Designing a minibinder against DNA-3-methyladenine glycosylase I

An arginine, with its long greasy stem and charged tip, projects from a helix at this site on DNA-3-methyladenine glycosylase I, a DNA repair enzyme from Bacteroidota. The binder is a 67-residue pair of helices joined by a loop.

Target sequence: MSSVIFKYKKQIETLNPLQDSCFLYDSKRWSKLNTESKKLVAVYENKVINRKDVIDAFIKYYQGEKEYLYPFILTMIWGFADTGYGTYRTNKYLSSHENKNLIEDAFGAIRDKDIEKAYKLLMKIKGLNISYVSKLLYFGTRARGYKDHALIFDIRVARSLVKLLDVDGDISGLLDITPSNKYKDFDNYNKLIHRWAKELDVAAENVEMFLFDGKF

Starting binder: MKKKKKKKKKKKKIKKQLRKLKKKLLKLIDKEIESLDSGYFDDFDNEEFRKEYTKLWKEFIKLKRKL

In silico complex, binder last:
């Protein structure tokens, strides 16, 4: 009856993703980011950006304090970190009024707790796929305080799910998940991680961070 | 006696095949992660990767159900 994740409980419960999933923002790495976006994030110059900061940015948007592009840009910066390609991809997403409308409409769908609608709207943005769509959904649903909030689905998380395939054990929960762009597969993933988190009595993002780290 | 031994041998063969499929899946994912270092594509944008991964995953499910 114990899930495959249970033997990693002690490792998972020590994690602190809200604070420790972070990096130091250096505007020089983002110098070619469009001017509007640079102004929105200027406050973070030489500051660490963690998950809590991005969640707080979504909270401020939903409270009417910040525009919808503020949490979007902060999510991009957090997600791309020091890779060097974040500016190019972020500018590309924001180069189209249609894309900006899709982002704002998706954040509205999150407000309404219509996560499937938000997912499908964001997936229409060319070059944006489940890794970054799931980041936006995670931060947005977390900011709304939804108990069943979305979780980040990165290819490294998918690799860890494959590593957990135990040929000898019961893996029935894992067999409902495929790494695809279909909302049903993303929904199944979120349900699995929340079930594991409940079994371990930990925050769901602790399980997700463990899977992303892949150190097992 | 012979029936139990034959059934156990069949299950051992299936489990060996499942382990091979798991290794293929991991190798495919590791190769895709290396290709994503370019930074131009989101995870799972690669249609060839998604199709091959889905094929191997479905094959894994089919074999697992025989256990």
């Amino acid at each position: 009856m114990s899930s495959v994740i249970f033997k990693y409980k002690k490792q998972i419960e020590t994690l602190n993703p809200l604070q420790d999933s972070c990096f130091l923002y250096d505007s020089k790495r983002w110098s070619k980011l469009n001017t509007e976006s640079k102004k929105l994030v200027a406050v973070y110059e030489n500051k660490v950006i963690n998950r809590k900061d991005v969640i707080d940015a979504f909270i401020k948007y939903y409270q009417g304090e910040k525009e919808y592009l503020y949490p979007f840009i902060l999510t991009m910066i957090w997600g791309f970190a020091d890779t060097g390609y974040g500016t190019y991809r972020t500018n590309k997403y924001l180069s189209s009024h249609e894309n900006k409308n899709l982002i704002e409409d998706a954040f509205g769908a999150i407000r309404d707790k219509d996560i499937e609608k938000a997912y499908k709207l964001l997936m229409k943005i060319k070059g944006l796929n489940i890794s970054y769509v799931s980041k936006l959904l995670y931060f947005g649903t977390r900011a709304r305080g939804y108990k069943d909030h979305a979780l980040i689905f990165d290819i490294r998380v998918a690799r860890s799910l494959v590593k957990l395939l135990d040929v000898d054990g019961d893996i029935s929960g894992l067999l409902d998940i495929t790494p695809s762009n279909k909302y049903k597969d993303f929904d199944n993933y979120n349900k699995l991680i929340h079930r594991w988190a409940k079994e371990l009595d930990v925050a769901a993002e602790n399980v997700e961070m463990f899977l992303f780290d892949g150190k097992f | 006696m012979k029936k139990k031994k034959k059934k156990k041998k069949k299950k051992k063969k299936i489990k060996k095949q499942l382990r091979k499929l798991k290794k293929k899946l991991l190798k495919l994912i590791d190769k895709e992660i290396e290709s994503l270092d370019s930074g131009y594509f989101d995870d799972f944008d690669n249609e060839e990767f998604r199709k091959e991964y889905t094929k191997l995953w479905k094959e894994f499910i089919k074999l697992k159900r025989k256990l």

Every structure and outcome here reflects a computed prediction of the interface rather than an experiment. Residues numbered up to 67 are the binder's, and higher numbers, such as that arginine, R159, are the target's. Each mutant is compared with the parent, the best design so far.

1. What does L26K do in the first helix? Predicted affinity decreases sharply. Leucine rests against target V162 and K163. Lysine keeps V162 and forms a salt bridge with D166, but K22 loses hold of K163 and K15 loses its bridge to D168. The new charge pair apparently cannot repay that disruption.

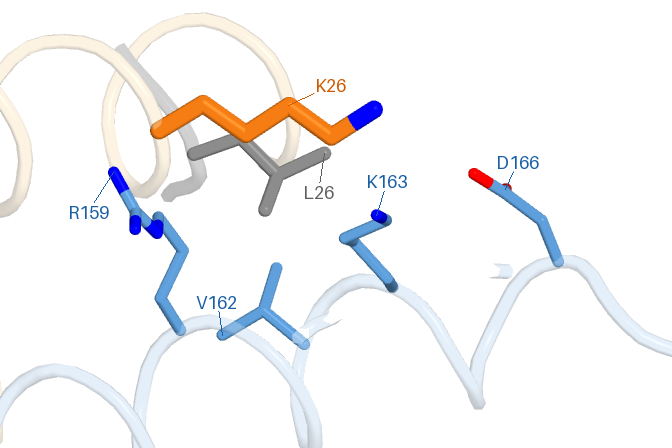
L26K near target R159, V162, K163 and D166, with the old side chain gray, the new one orange and target residues blue. Only one of the repeated predictions is pictured each time, with dashes for its possible hydrogen bonds; a bond that most other predictions lack is treated as absent in the text.

2. How does D42N+D45E fare around the loop? Predicted affinity is essentially unchanged, and the parent stays. Position 42 trades backbone hydrogen bonds with N129 and Y132 for bonds to Y93 and G127, while position 45 swaps N129 for a salt bridge with R89. These polar arrangements seem interchangeable.

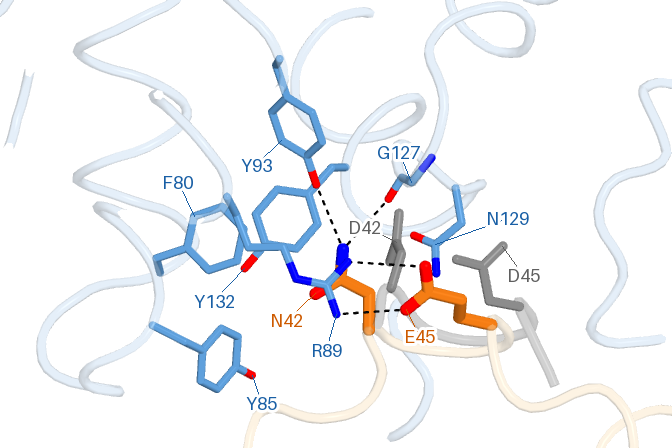
D42N+D45E near target R89, Y93, G127, N129 and Y132.

3. What about I29E+D42L+D45Y? This mutant is predicted to bind far more weakly. Glutamate gives up isoleucine's contacts with I155 and V162, and the hydrogen bonds from positions 42 and 45 vanish. Placing charge on a greasy patch and removing polar partners could both contribute.

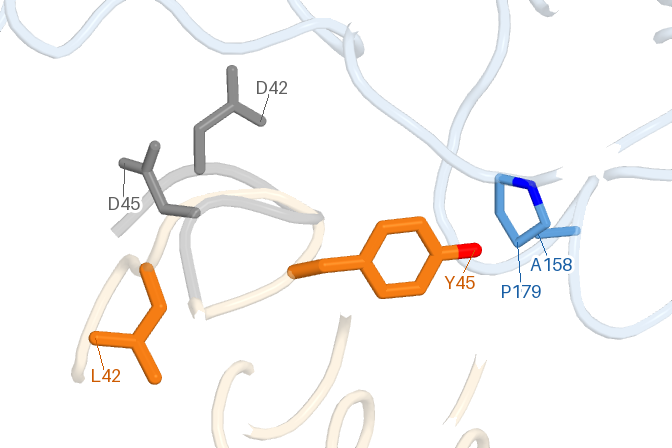
D42L and D45Y near target A158 and P179, with the old binder laid onto the new pose.

4. Does G39A+F49L, in the loop and second helix, make a difference? It is computed to be unfavorable. Alanine loses glycine's faint contact with Y85 and R89, and leucine only grazes I155, which phenylalanine covers. A stiffer loop or thinner packing may be responsible.

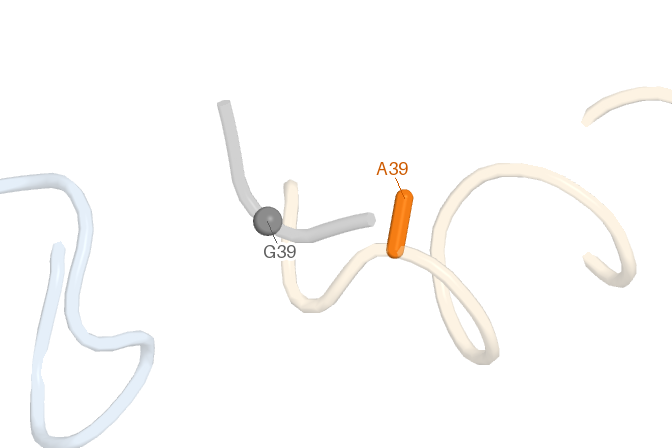
G39A, with the old binder laid onto the new pose and no target residue close enough to draw.

5. Where does K22Y+L67A lead? It is predicted to destabilize the complex greatly. K22 hydrogen-bonds to the backbone of K163 and L165, where a target helix ends and its free carbonyls suit a positive amine. Tyrosine loses both bonds. L67 hardly meets the target, so K22Y is the likelier cause.

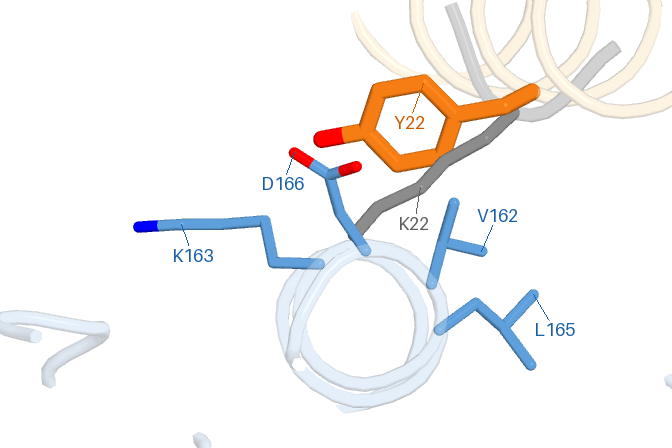
K22Y near target V162, K163, L165 and D166.

6. How does L18K+Y40N+F41L compare? Predicted affinity decreases. Position 18 leaves V167 and position 40 leaves Y88, while L41 leans on Y85 and R89 without the former backbone hydrogen bond. K15 also loses V167 and D168, suggesting a loosened first helix.

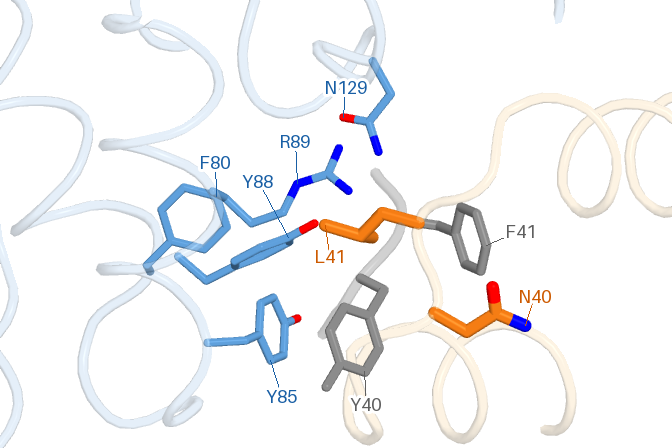
F41L and Y40N near target Y85, Y88, R89 and N129.

7. What follows from I29V, which removes one methyl group? The mutant is predicted to bind more tightly and becomes the parent. Isoleucine touches I155, R159 and V162, and valine only R159. However, Y53 now hydrogen-bonds to the backbone of A158, and W57 reaches L161. The smaller residue may let the second helix settle closer.

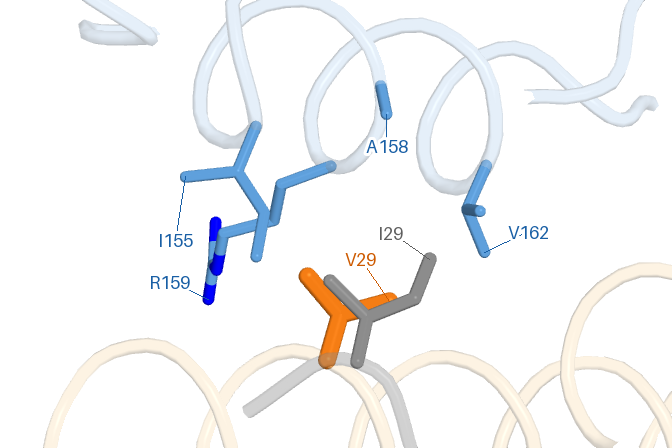
I29V near target I155, A158, R159 and V162.

8. What happens with L25M+F44Q+R50Q? It is computed to be favorable, and all three edits carry forward. Methionine keeps leucine's contact with V162, Q50 reaches N181, and W57 gains P179. Yet glutamine abandons F44's broad contact with the region around F153 and I155. The contacts do not readily explain the gain, and no edit can be singled out.

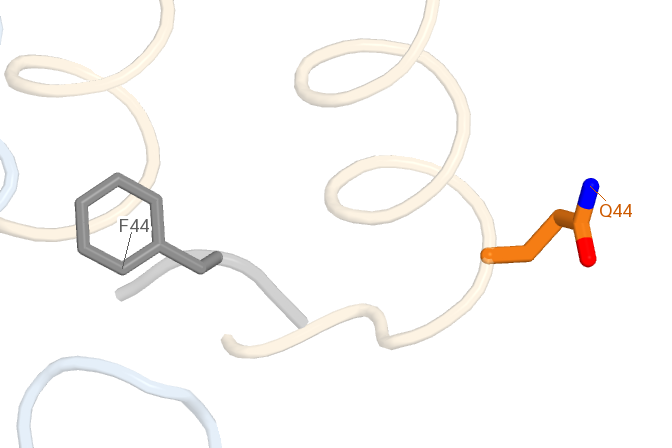
F44Q, with the old binder laid onto the new pose and no target residue close enough to draw.

9. What does F41Y+F49L bring? Predicted affinity holds about level, so the parent stays. Tyrosine moves from Y85 to R89 and hydrogen-bonds to N129, while leucine again only brushes I155. The effects may cancel, or both may be small.

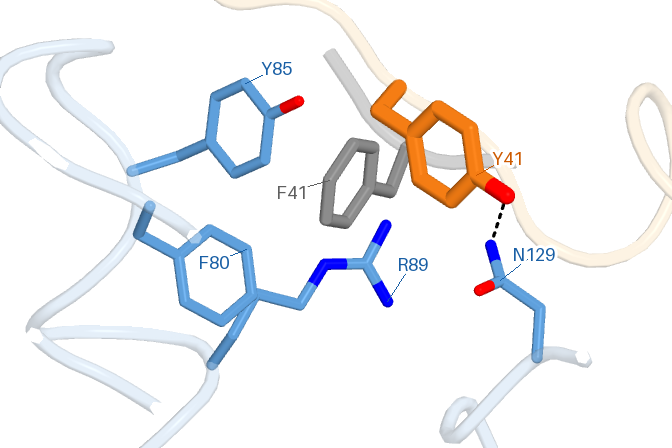
F41Y near target Y85, R89 and N129.

10. How does I61W behave late in the second helix? It is predicted to destabilize the complex. Both side chains lie against L175, but with tryptophan, K64 and R65 lose backbone hydrogen bonds to D166 and L175. The large ring probably displaces its neighbors.

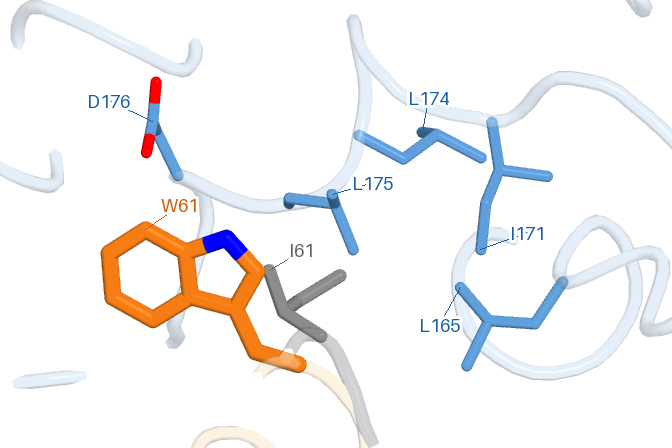
I61W near target L165, I171, L174 and L175.

11. And D37W+I61M, with one edit in each helix? The mutant is predicted to bind more weakly. Methionine extends beyond L175 to I171 and L174, but tryptophan replaces D37's salt bridge to R156 with simple contact, and I33 slips off R156 and R159. Losses at the arginines may outweigh the added packing.

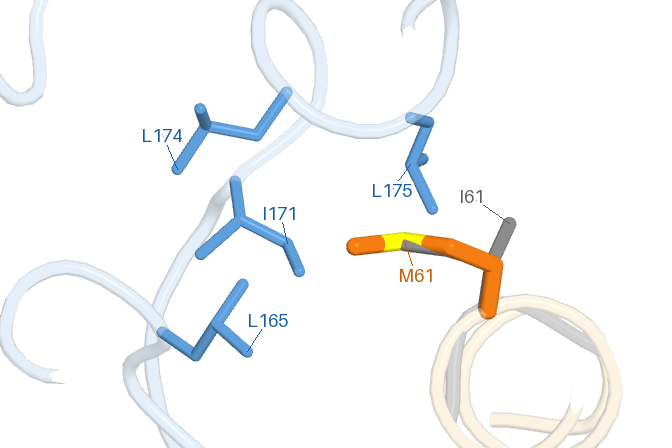
I61M near target L165, I171, L174 and L175.

12. What comes of L26N+Y53L? Predicted affinity drops steeply. Polar asparagine scarcely reaches V162, and L53 retains P179 but loses A158 and V162. Both edits uncover V162, and the result with L26K suggests that losing L26 could account for much of the drop.

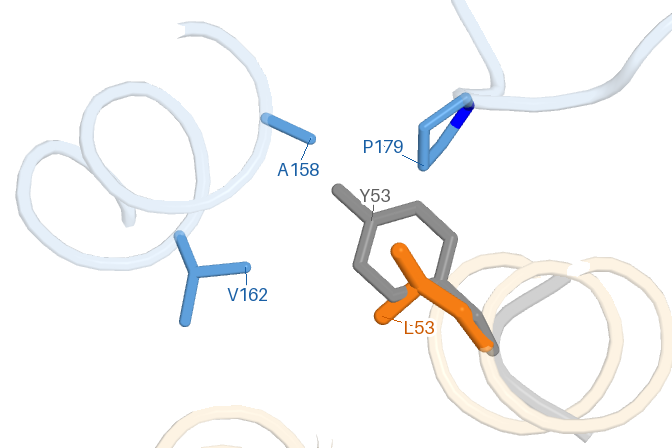
Y53L near target A158, V162 and P179.

13. Does I61W behave differently as part of I61W+R65I? The pair is computed to be strongly unfavorable, a larger setback than I61W alone. Tryptophan spreads over I171, S172, L174 and L175, but isoleucine lacks R65's salt bridge to D176 and backbone bond to L175. The arginine therefore seems useful, at least beside W61.

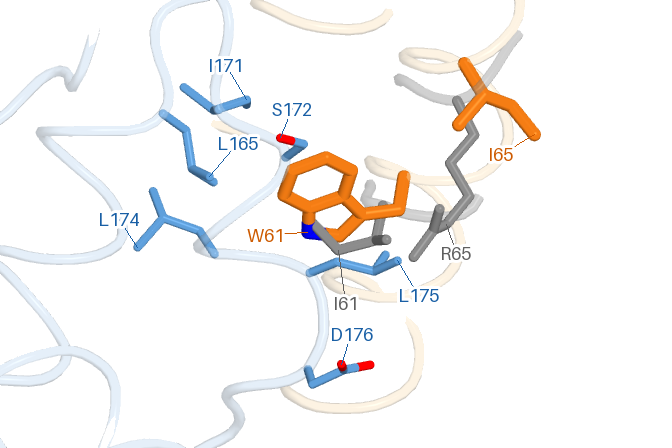
I61W+R65I near target I171, S172, L174, L175 and D176.

14. What is the effect of V29F? Predicted affinity decreases. Phenylalanine adds A158 and V162 to valine's I155 and R159, but Y53 loses its bond to A158, and W57 loses L161 and V162. As with isoleucine, extra bulk here appears to hold the second helix away.

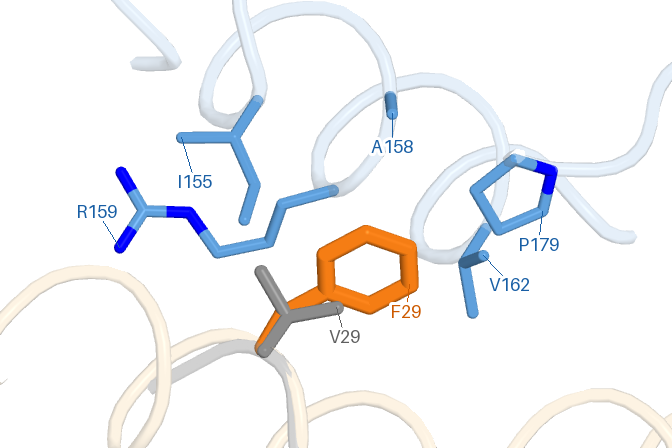
V29F near target I155, A158, R159 and V162.

15. How does the first helix respond to L18V+L26A+D30Q? The mutant is predicted to bind far more weakly, and no reliable placement emerges. In the parent, L18 meets V167, L26 meets V162, and D30 pairs with R159. Shortening both leucines and neutralizing the aspartate plausibly weakens all these anchors.

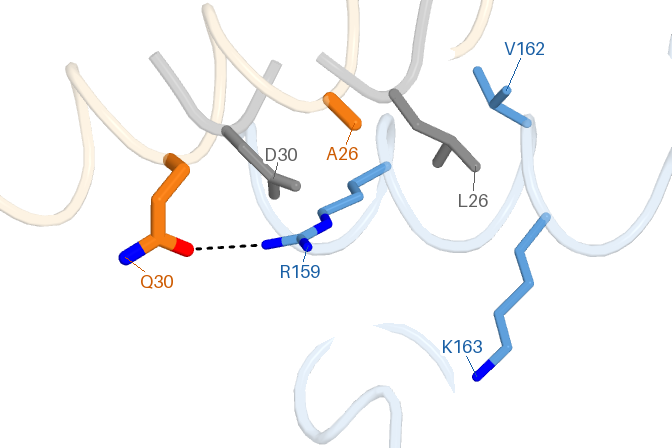
L26A and D30Q near target R159, V162 and K163.

16. What does D30W do on its own? It is predicted to destabilize the complex severely, and the binder's position is again uncertain. Tryptophan cannot form aspartate's salt bridge with R159. That pairing looks important, although the ring's bulk may also matter.

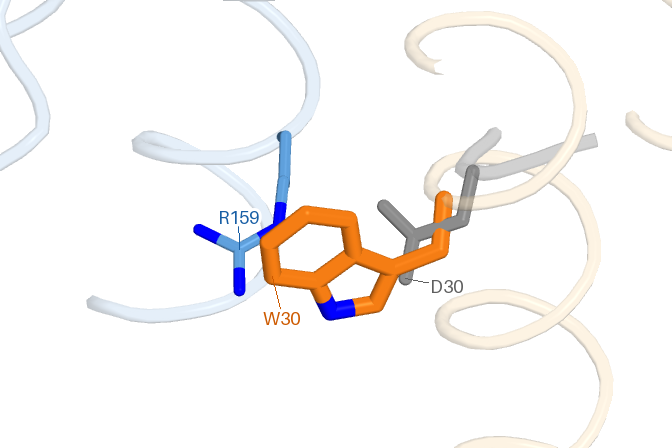
D30W near target R159.

17. Where does F41V+F60Y+K64E stand? It is computed to be highly unfavorable. V41 trades Y85 for a backbone bond to R89, and Y60 loses V167. K64 hydrogen-bonds to the backbone of D166, V167 and G169, whereas glutamate bonds to S172 instead. This acidic loop likely disfavors the charge reversal, though K64E is not isolated.

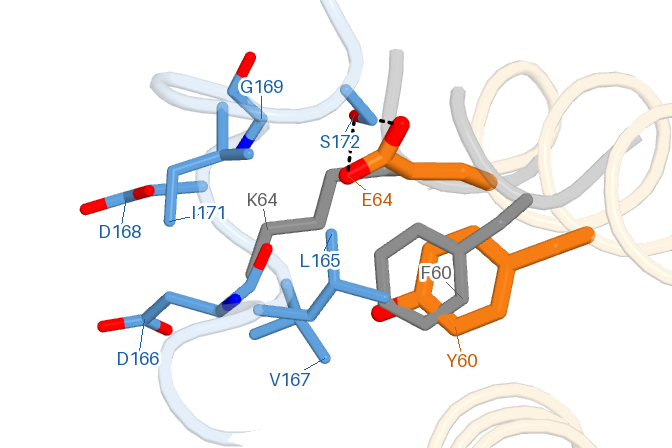
K64E and F60Y near target L165, D166, V167, D168, G169 and S172.

18. What results from L36V+Y53H? Predicted affinity increases, and this mutant becomes the parent. Valine keeps the backbone bond to Y85 but leaves I155, while histidine loses A158 and only skims V162 and P179. Meanwhile G39 bonds to R89, and F41 gains G127 and N129. Better seating of the loop may explain the gain, but the edits cannot be separated.

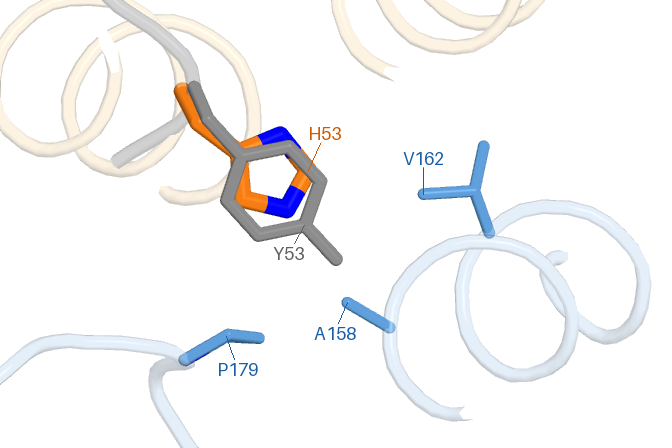
Y53H near target A158, V162 and P179.

The best design carries L25M+I29V+L36V+F44Q+R50Q+Y53H. It is predicted to bind far more tightly than the start, with a confidently modelled interface.

Final binder: MKKKKKKKKKKKKIKKQLRKLKKKMLKLVDKEIESVDSGYFDDQDNEEFQKEHTKLWKEFIKLKRKL

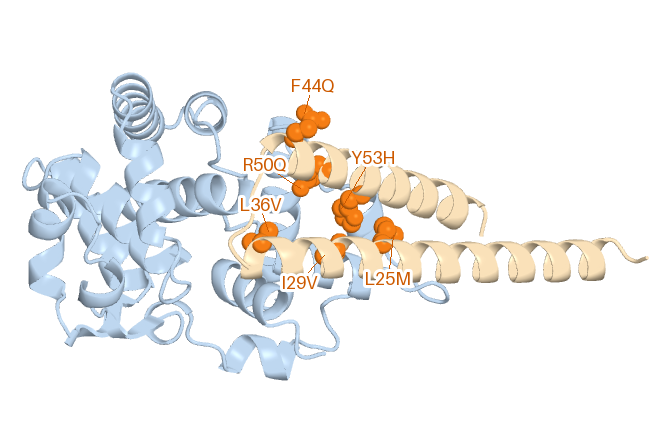
The final complex, with the target pale blue, the binder pale orange and side chains that differ from the start as orange spheres.

The predictions favor a hydrophobic core of carefully sized side chains. L26 and M25 cover target V162, a small valine at 29 faces I155 and R159, and I61 meets L175. W57, never edited, spans L161, L165 and P179, while L18 and F60 flank V167.

Around that core, they favor complementary charges: D30 against R159 and, on evidence from combined edits, D37 against R156 and lysines at 22 and 64 bonding to the backbone from K163 to G169. The binder's loop appears more tolerant of conservative changes.

The predictions disfavor polar residues at 26, large rings at 29, 30 and 61, and removal of those charges. Added contact from one side chain tends not to pay when it dislodges its neighbors.